Q: How does a small protein grip a surface where greasy and aromatic side chains lie among arginines and lysines, so that keeping water off the former risks burying the latter? The target is a VRR-NUC domain-containing protein from Bacillota, and the binder is an 83-residue minibinder.

Target sequence: MLEKELEGLLREETRRQGGRCFKWTSPGNTGVPDRIVILPKGKVGFVELKQAGKKPTRNQVLQLNRLLKLGCRVYLLDREVDIKEVLADIAKGGRPGARWKEQRL

Starting binder: MKPKELIEADLPESSDDKEVLSDEQKKKMKKIFGDFWDKINKKEIVLANFAKDDDEVAAMVIVKEGNNSKAYIAGIDKEDLEQ

A model of the two together, with the target as the first chain:
Amino acid sequence: MLEKELEGLLREETRRQGGRCFKWTSPGNTGVPDRIVILPKGKVGFVELKQAGKKPTRNQVLQLNRLLKLGCRVYLLDREVDIKEVLADIAKGGRPGARWKEQRL
Amino acid sequence: MKPKELIEADLPESSDDKEVLSDEQKKKMKKIFGDFWDKINKKEIVLANFAKDDDEVAAMVIVKEGNNSKAYIAGIDKEDLEQ
């Protein structure tokens, strides 16, 4: 599955759940997450889209860690089947569920 | 001008990072957040960024509040931003 197709599926499911999925536009920053997901009641998550099996670049790790240090919810998403689980975890609020904590760096 | 929706989120951690915005970025923030920007801009901004969707532009600003942080998120139609 192309990353662009995965992006579209994430955006479609986010809108179906009443949320918005915005693409980051950061002219001085490389490695920021691809998408900010906003769900009802102010539930916010940052989602990096990757082809299966690929790791974040060093610069992506640095930027993801800035968000993690603030307590933001950060996710690495590489499969369509995980989209609903990621959105459900964002909707819960608080810290990420156990499966997603391993993406902290 | 006022945003379509202002989203506020409490974050459990804080940061000593500092984000310095250009005058152009501050003008864009004022258009997106409206008068609420004046309240945000009085605080220590630790992260600021813009985001977009088809016909909307959104902004996120994270500010330091003591030992915690707070995120503010708002959006505006691209047509309204260009005015």

A: Comparing variants helps answer that. All structures and binding outcomes here are predictions from a modelled interface, not measurements. Each variant carries replacements in the parent, meaning the best binder so far, and succeeds it only by ranking higher.

Q: Does E13I make the binder less effective?

A: Yes, it is predicted to be less effective. Neither the starting binder nor the variant, with isoleucine for loop residue Glu13, can be placed reliably on the target, so no contacts explain the decline.

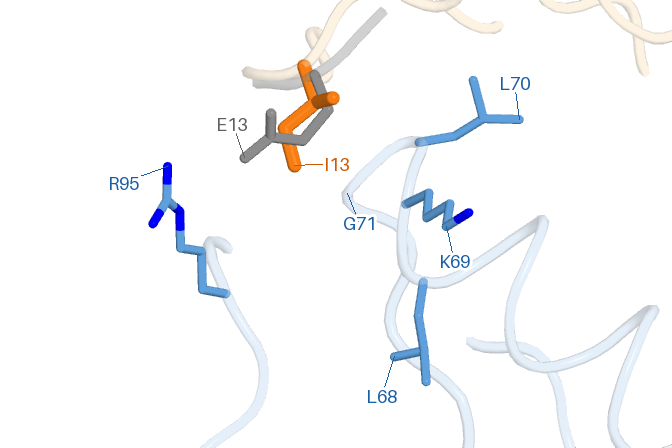
E13I, with the old side chain gray, the new one orange, and target Leu68, Lys69, Leu70, Gly71 and Arg95 blue. Here and below, any dashes link polar atoms that lie close in one sampled model; only those that persist from model to model count as bonds in the text.

Q: How does E56W fare against the parent?

A: It fares worse in the prediction. A bulky aromatic replaces an acid in the binder's third strand, but the docking stays uncertain, leaving the cause open.

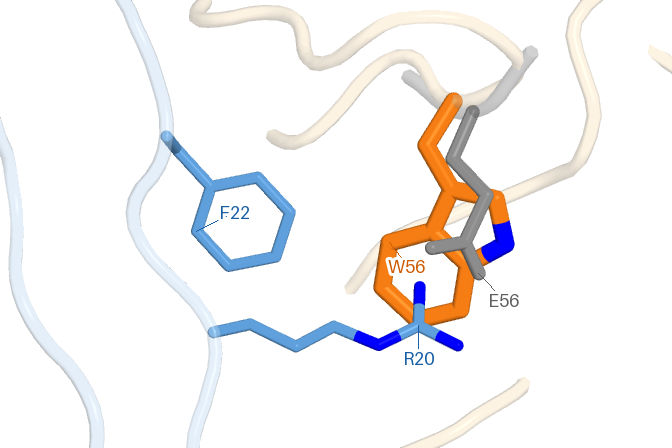
E56W beside target Arg20 and Phe22.

Q: Would dropping S14M mean missing a better binder?

A: No, predicted binding declines. With methionine in place of the small, polar loop residue Ser14, the binder still has no dependable placement to interpret.

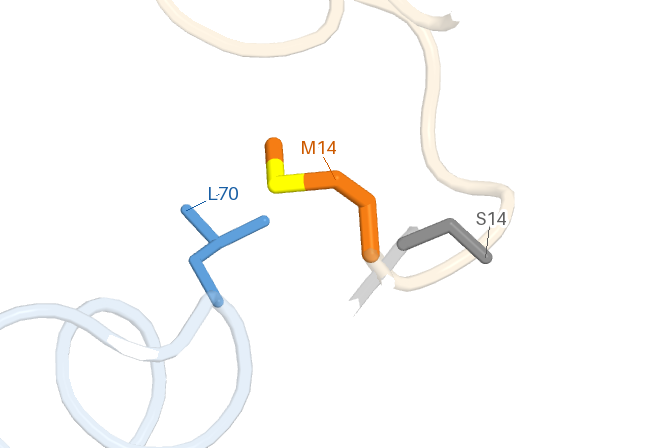
S14M near target Leu70.

Q: Is the E5F version a better binder than the parent?

A: Yes, it is predicted to be far better, and becomes the parent. The binder now has a well-defined position, with Phe5 in its first strand resting against target Phe22 and Ile38. A phenyl ring probably suits this hydrophobic patch, where glutamate would have to shed water with little compensation.

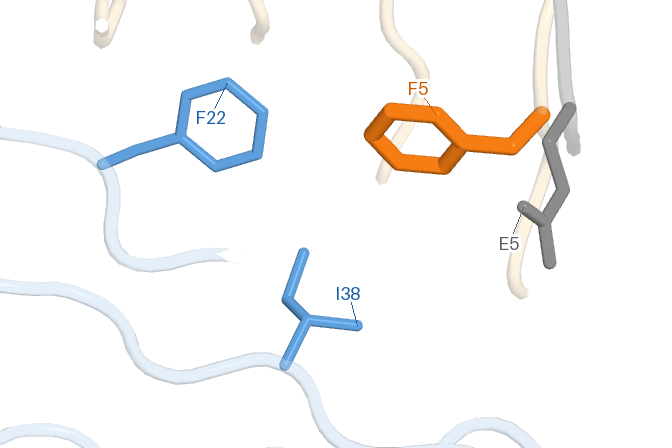
E5F with target Phe22 and Ile38.

Q: Can K52Y+D53Q+E56L+I62F be regarded as beneficial?

A: No, it is predicted to be highly detrimental. In the parent, Lys52 pairs its backbone with target Lys23, Asp53 forms salt bridges with target Arg11, Arg15 and Arg35, Glu56 bridges to target Arg20, and Ile62 meets target Leu70. The variant loses its defined placement. Removing acids that face arginines may contribute, but no replacement can be singled out.

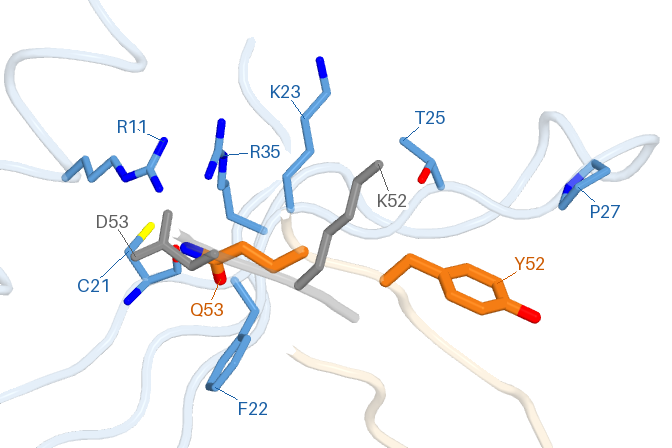
D53Q and K52Y among target Arg11, Phe22, Lys23, Thr25 and Arg35.

Q: Does I62R render the binder less effective?

A: Yes, far less effective in the model. Binder Ile62 lies against target Leu70, whereas arginine finds no lasting partner. The binder shifts, separating its Phe5 from target Ile38 and moving its Leu11 from target Leu70 and Cys72 to Phe46. A long, charged side chain seems to fit this nonpolar spot poorly.

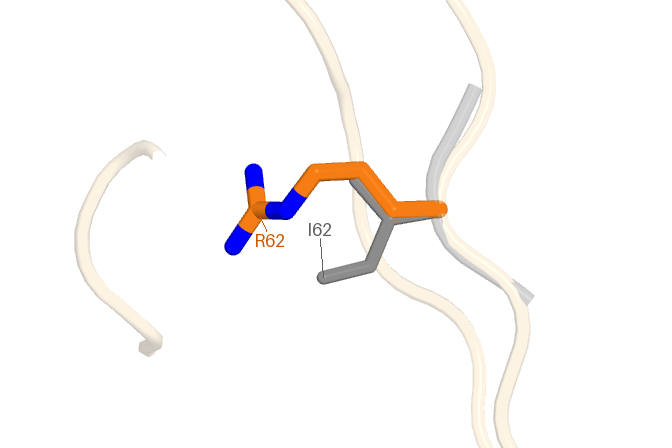
I62R, with the old binder laid onto the new pose.

Q: How does I7M+L47Y+N49F+D53Y fare?

A: Far worse, by prediction. The parent's Ile7 sits against target Ile38, Gly42 and Val44, its Leu47 grazes target Arg66 and Leu67, its Asn49 meets target Trp24, and its Asp53 pairs with target arginines. The variant has no reliable docking. Crowding by the new rings or the loss of salt bridges could be responsible.

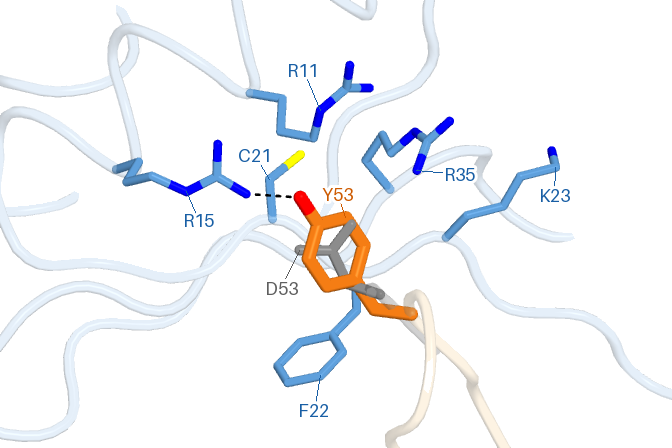
D53Y with target Arg11, Arg15, Cys21, Phe22, Lys23 and Arg35.

Q: If I leave out A71M, do I miss a better binder?

A: Yes, it is predicted to bind better, and is carried forward alongside E5F. Ala71, in the binder's fourth strand, makes no persistent contact, while methionine reaches target Val44 and Phe46. Its longer, flexible side chain apparently covers hydrophobic surface beyond alanine's reach.

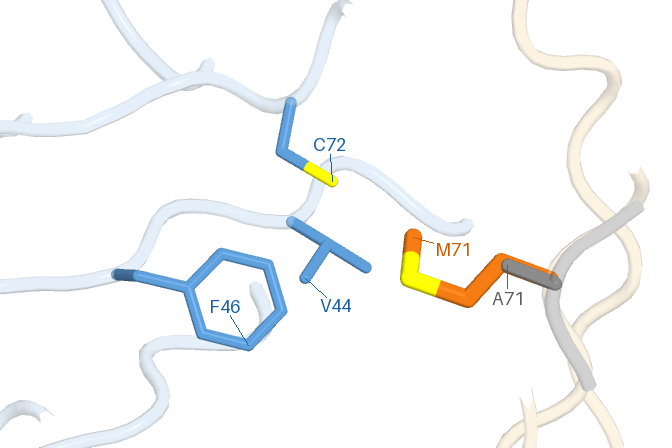
A71M beside target Val44, Phe46 and Cys72.

Q: Does the D17W version outperform the parent?

A: No, their predicted binding is on par. Binder loop residue Asp17 forms a salt bridge with target Arg66. Tryptophan instead leans on target Arg66 and Leu70, and binder Val46 loses its backbone hydrogen bond to that arginine. The added packing may simply offset the lost polar contacts.

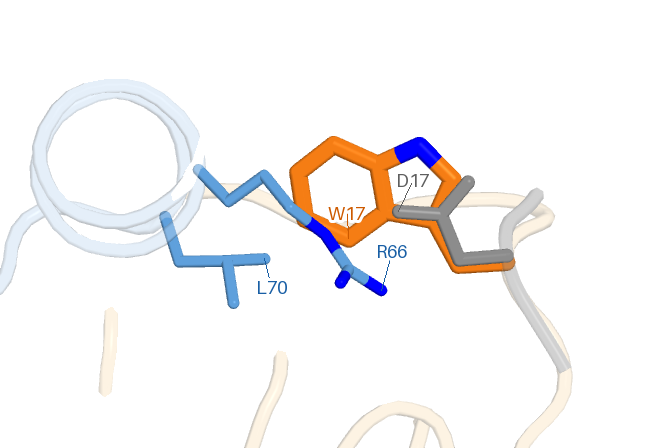
D17W with target Arg66 and Leu70.

Q: Is F5W+P12I+V57F+M60I beneficial for engaging the target?

A: No, it is computed to be detrimental. Binder Trp5 keeps the same partners as phenylalanine, and Phe57 only brushes target Phe22. Binder position 12 exchanges target Gly71 for a glancing contact with Leu70, while position 60 moves from target Trp24 to Ile36. Although binder Leu47 picks up target Trp24, the exchanges seem unfavorable overall, with no clear culprit.

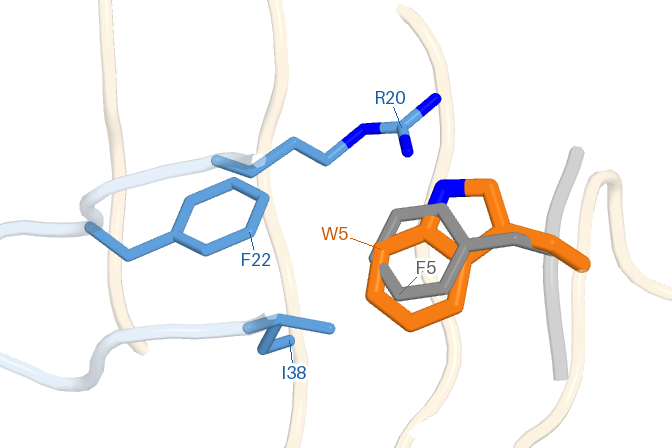
F5W beside target Arg20, Phe22 and Ile38.

Q: Does K52E make binding less effective?

A: No, it is predicted to be about equally effective, so the parent stays. Either residue at binder position 52 touches target Thr25 and makes a backbone hydrogen bond with the backbone of target Lys23. That bond needs no particular side chain, which probably explains why charge reversal is tolerated.

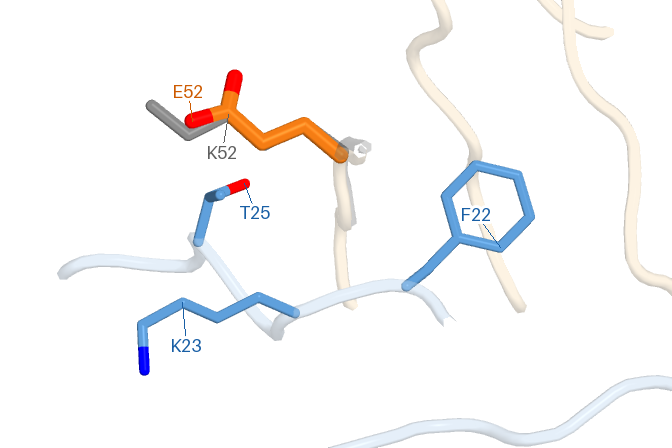
K52E with target Phe22, Lys23 and Thr25.

Q: How does S14F compare with the parent?

A: It fares about equally in the model. Serine and phenylalanine both merely skim target Leu70 from this binder loop. As methionine also fails to help in the starting binder, position 14 seems poorly placed to use extra hydrophobic bulk.

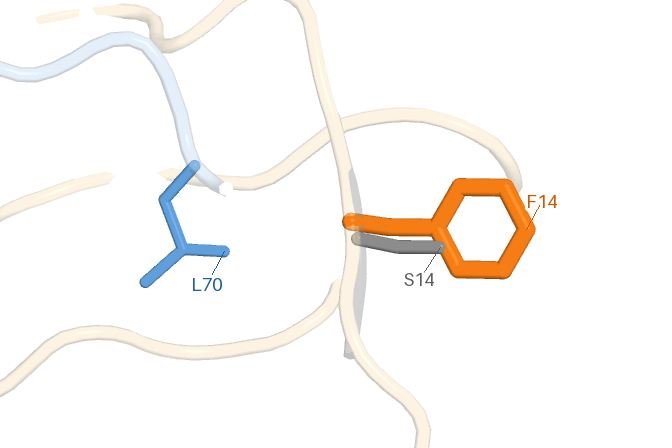
S14F near target Leu70.

Q: Would setting I73V aside cost me a better binder?

A: No, it is expected to bind about the same. Ile73, in the binder's fourth strand, contacts target Val44, while the shorter valine contacts target Ile36. Either branched side chain appears adequate on this nonpolar surface, and isoleucine is retained.

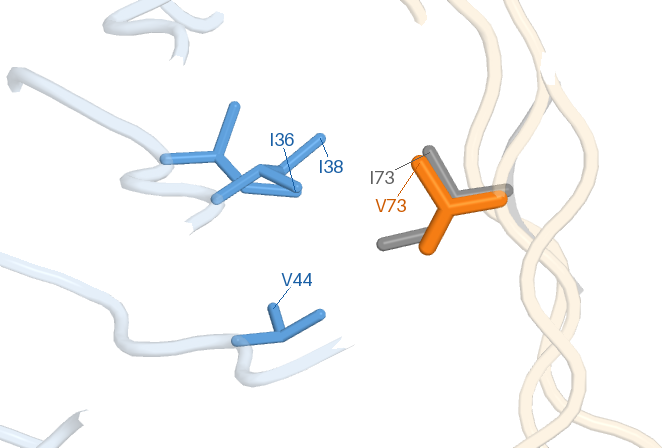
I73V among target Ile36, Ile38 and Val44.

Q: Is L11I+K52E+D54E+S69L a better binder than the parent?

A: No, it is predicted to be poorer. Binder position 11 trades target Leu70 and Cys72 for Gly71, and position 54 keeps its salt bridge to target Arg11 but loses Arg15. Binder Leu69 and Leu47 settle against target Leu70 as binder Ile62 leaves it, and the binder's Pro12 and Glu13 lose contacts too. K52E keeps its contacts and is neutral alone, so suspicion falls on the other replacements.

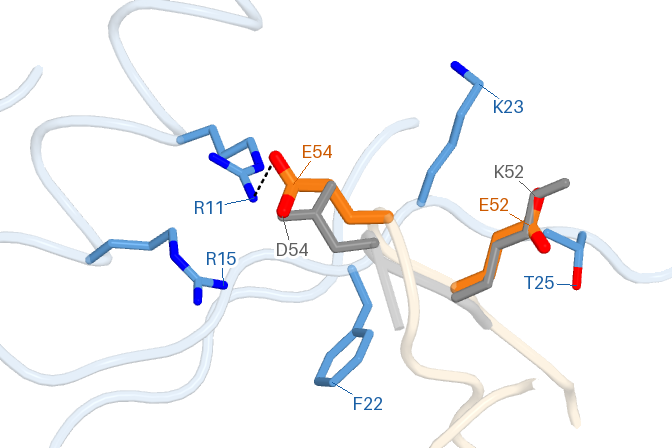
K52E and D54E with target Arg11, Arg15, Phe22, Lys23 and Thr25.

Q: Can F50Y be counted as beneficial?

A: No, it is inconsequential in the prediction. Binder position 50 keeps its backbone pairing with target Thr25, though a further hydrogen bond to that residue disappears. The position seems to work through its main chain, leaving the added hydroxyl little to do.

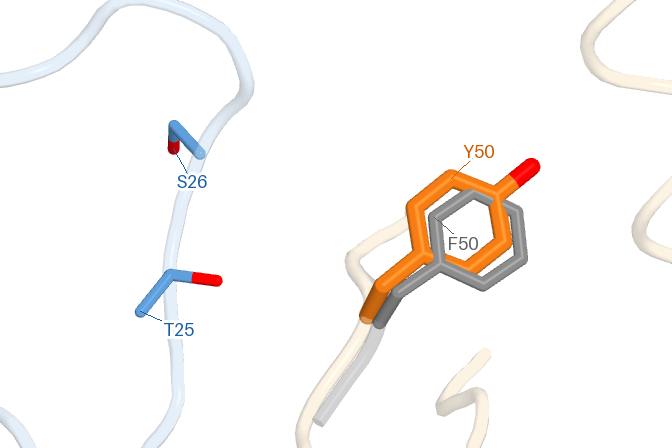
F50Y beside target Thr25 and Ser26.

Q: Does E13D+V46P+L47S+D54N render the binder less effective?

A: Yes, predicted binding is far weaker. Binder Asn54 has just a hydrogen bond to target Arg11, where aspartate forms salt bridges with Arg11 and Arg15. Binder Ser47 loses leucine's contact with target Arg66, although binder Pro46 preserves the backbone bond there. Binder Asp13 leaves target Lys69 and gains a salt bridge to Arg95. Lost charge pairing and packing plausibly outweigh the gains, but their shares are unknown.

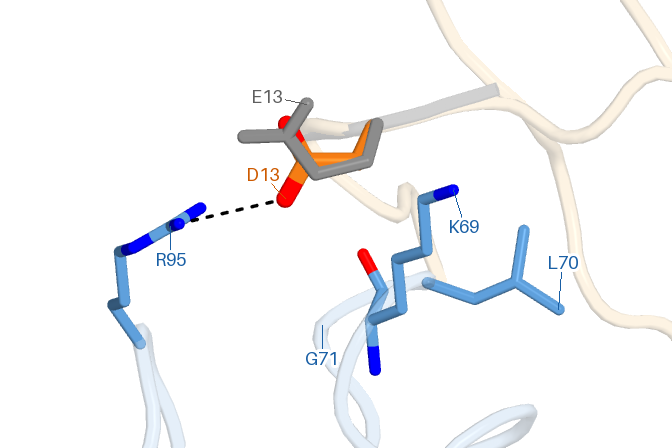
E13D with target Lys69, Leu70, Gly71 and Arg95.

Q: How does A9V+E13G+D55E+E56L fare?

A: It fares better in the prediction, and becomes the parent. Binder Gly13 gives up side-chain packing for a hydrogen bond between its backbone and that of target Leu70, perhaps helped by glycine's flexibility. Binder Leu56 stays against target Arg20 and Phe22 without glutamate's salt bridge, while binder Glu55 and Asp53 now pair with that arginine, Asp53 letting go of target Arg11. Binder Val9 lightly touches target Gly42 and Val44, and binder Lys4 no longer sits near the like charge of target Arg20. The credit belongs to the set as a whole.

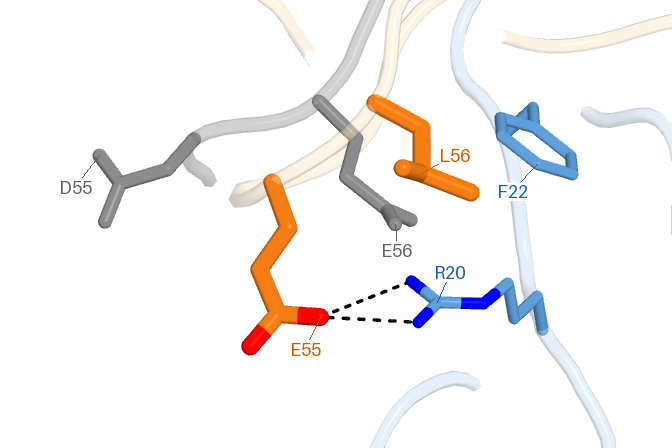
E56L and D55E beside target Arg20 and Phe22.

Q: Would I miss a better binder by skipping A51T?

A: No, predicted binding falls steeply. Ala51, in the binder's second strand, nestles against target Phe22 and Trp24. With threonine the binder shifts, and the new residue only grazes target Lys23. Its branched side chain is probably too bulky for the space beside those rings.

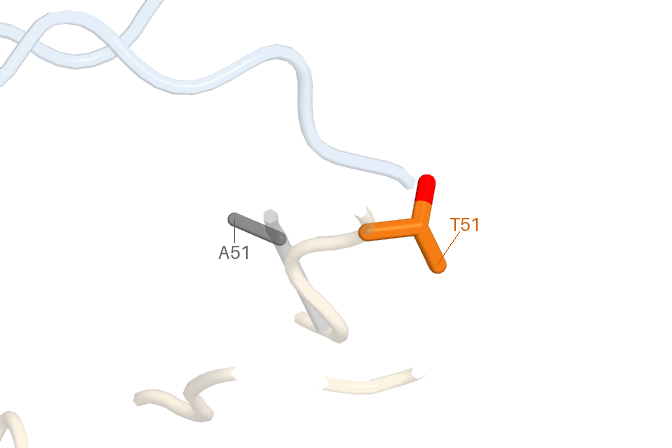
A51T, with the old binder superimposed on the new pose.

Q: Is the A51S version better than the parent?

A: No, they are predicted to be on par, and alanine stays. Binder Ser51 makes a backbone hydrogen bond to target Thr25 in place of alanine's ring contacts. Binder Phe50 gains a backbone pairing with target Ser26, while binder Met60 loses target Trp24. Since serine also carries a hydroxyl, threonine's trouble looks more like size than polarity.

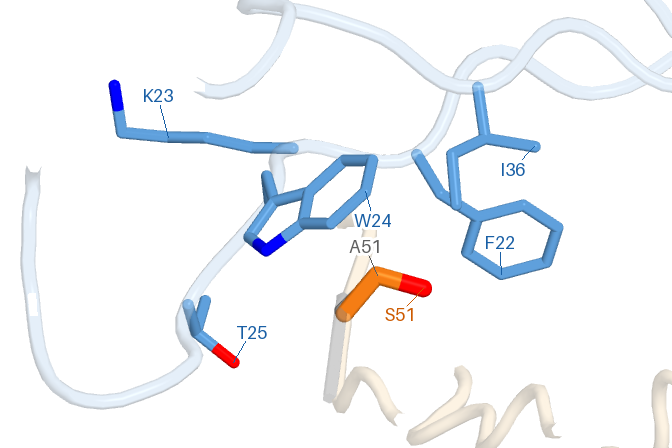
A51S among target Phe22, Lys23, Trp24, Thr25 and Ile36.

Q: Which design ranks highest overall?

A: The one carrying E5F+A9V+E13G+D55E+E56L+A71M, which has a confidently modelled interface and is predicted to bind far better than the start.

Its sequence: MKPKFLIEVDLPGSSDDKEVLSDEQKKKMKKIFGDFWDKINKKEIVLANFAKDDELVAAMVIVKEGNNSKMYIAGIDKEDLEQ

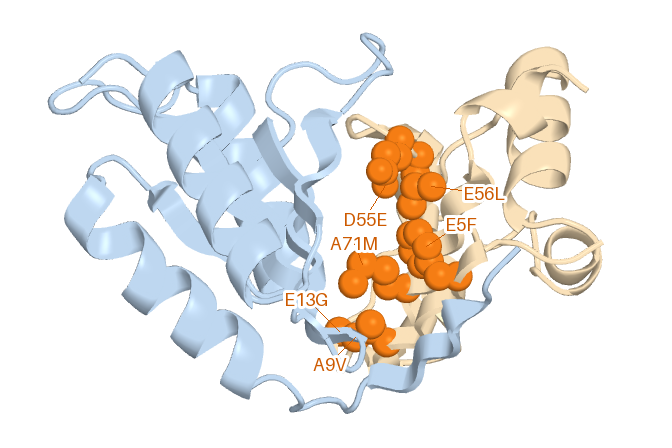
The final complex, with the target pale blue, the binder pale orange, and side chains that differ from the start as orange spheres.

Q: What does this target want from a binder?

A: The predictions favor nonpolar side chains covering the target's hydrophobic strands. The clearest evidence is for binder Phe5 against target Phe22 and Ile38, and binder Met71 reaching target Val44 and Phe46. The binder's Ile7, Leu11, Met60, Ile62 and Ile73 extend that surface, which runs from target Trp24 to Leu70.

Around it, they favor backbone hydrogen bonds from binder positions 50 and 52 to target Thr25 and Lys23, with a small residue, alanine or serine, at binder position 51. The best design also places acids at 53 and 55 and leucine at 56 beside target Arg20, and glycine at 13 against target Leu70, though these are supported only in combination.

The predictions argue against arginine at binder position 62 and threonine at 51 and, less directly, against combinations that remove the acids at 53 or 54. Large aromatics at binder loop positions 14 and 17 bring no predicted gain, so added bulk seems most useful where it reaches the target's hydrophobic strands.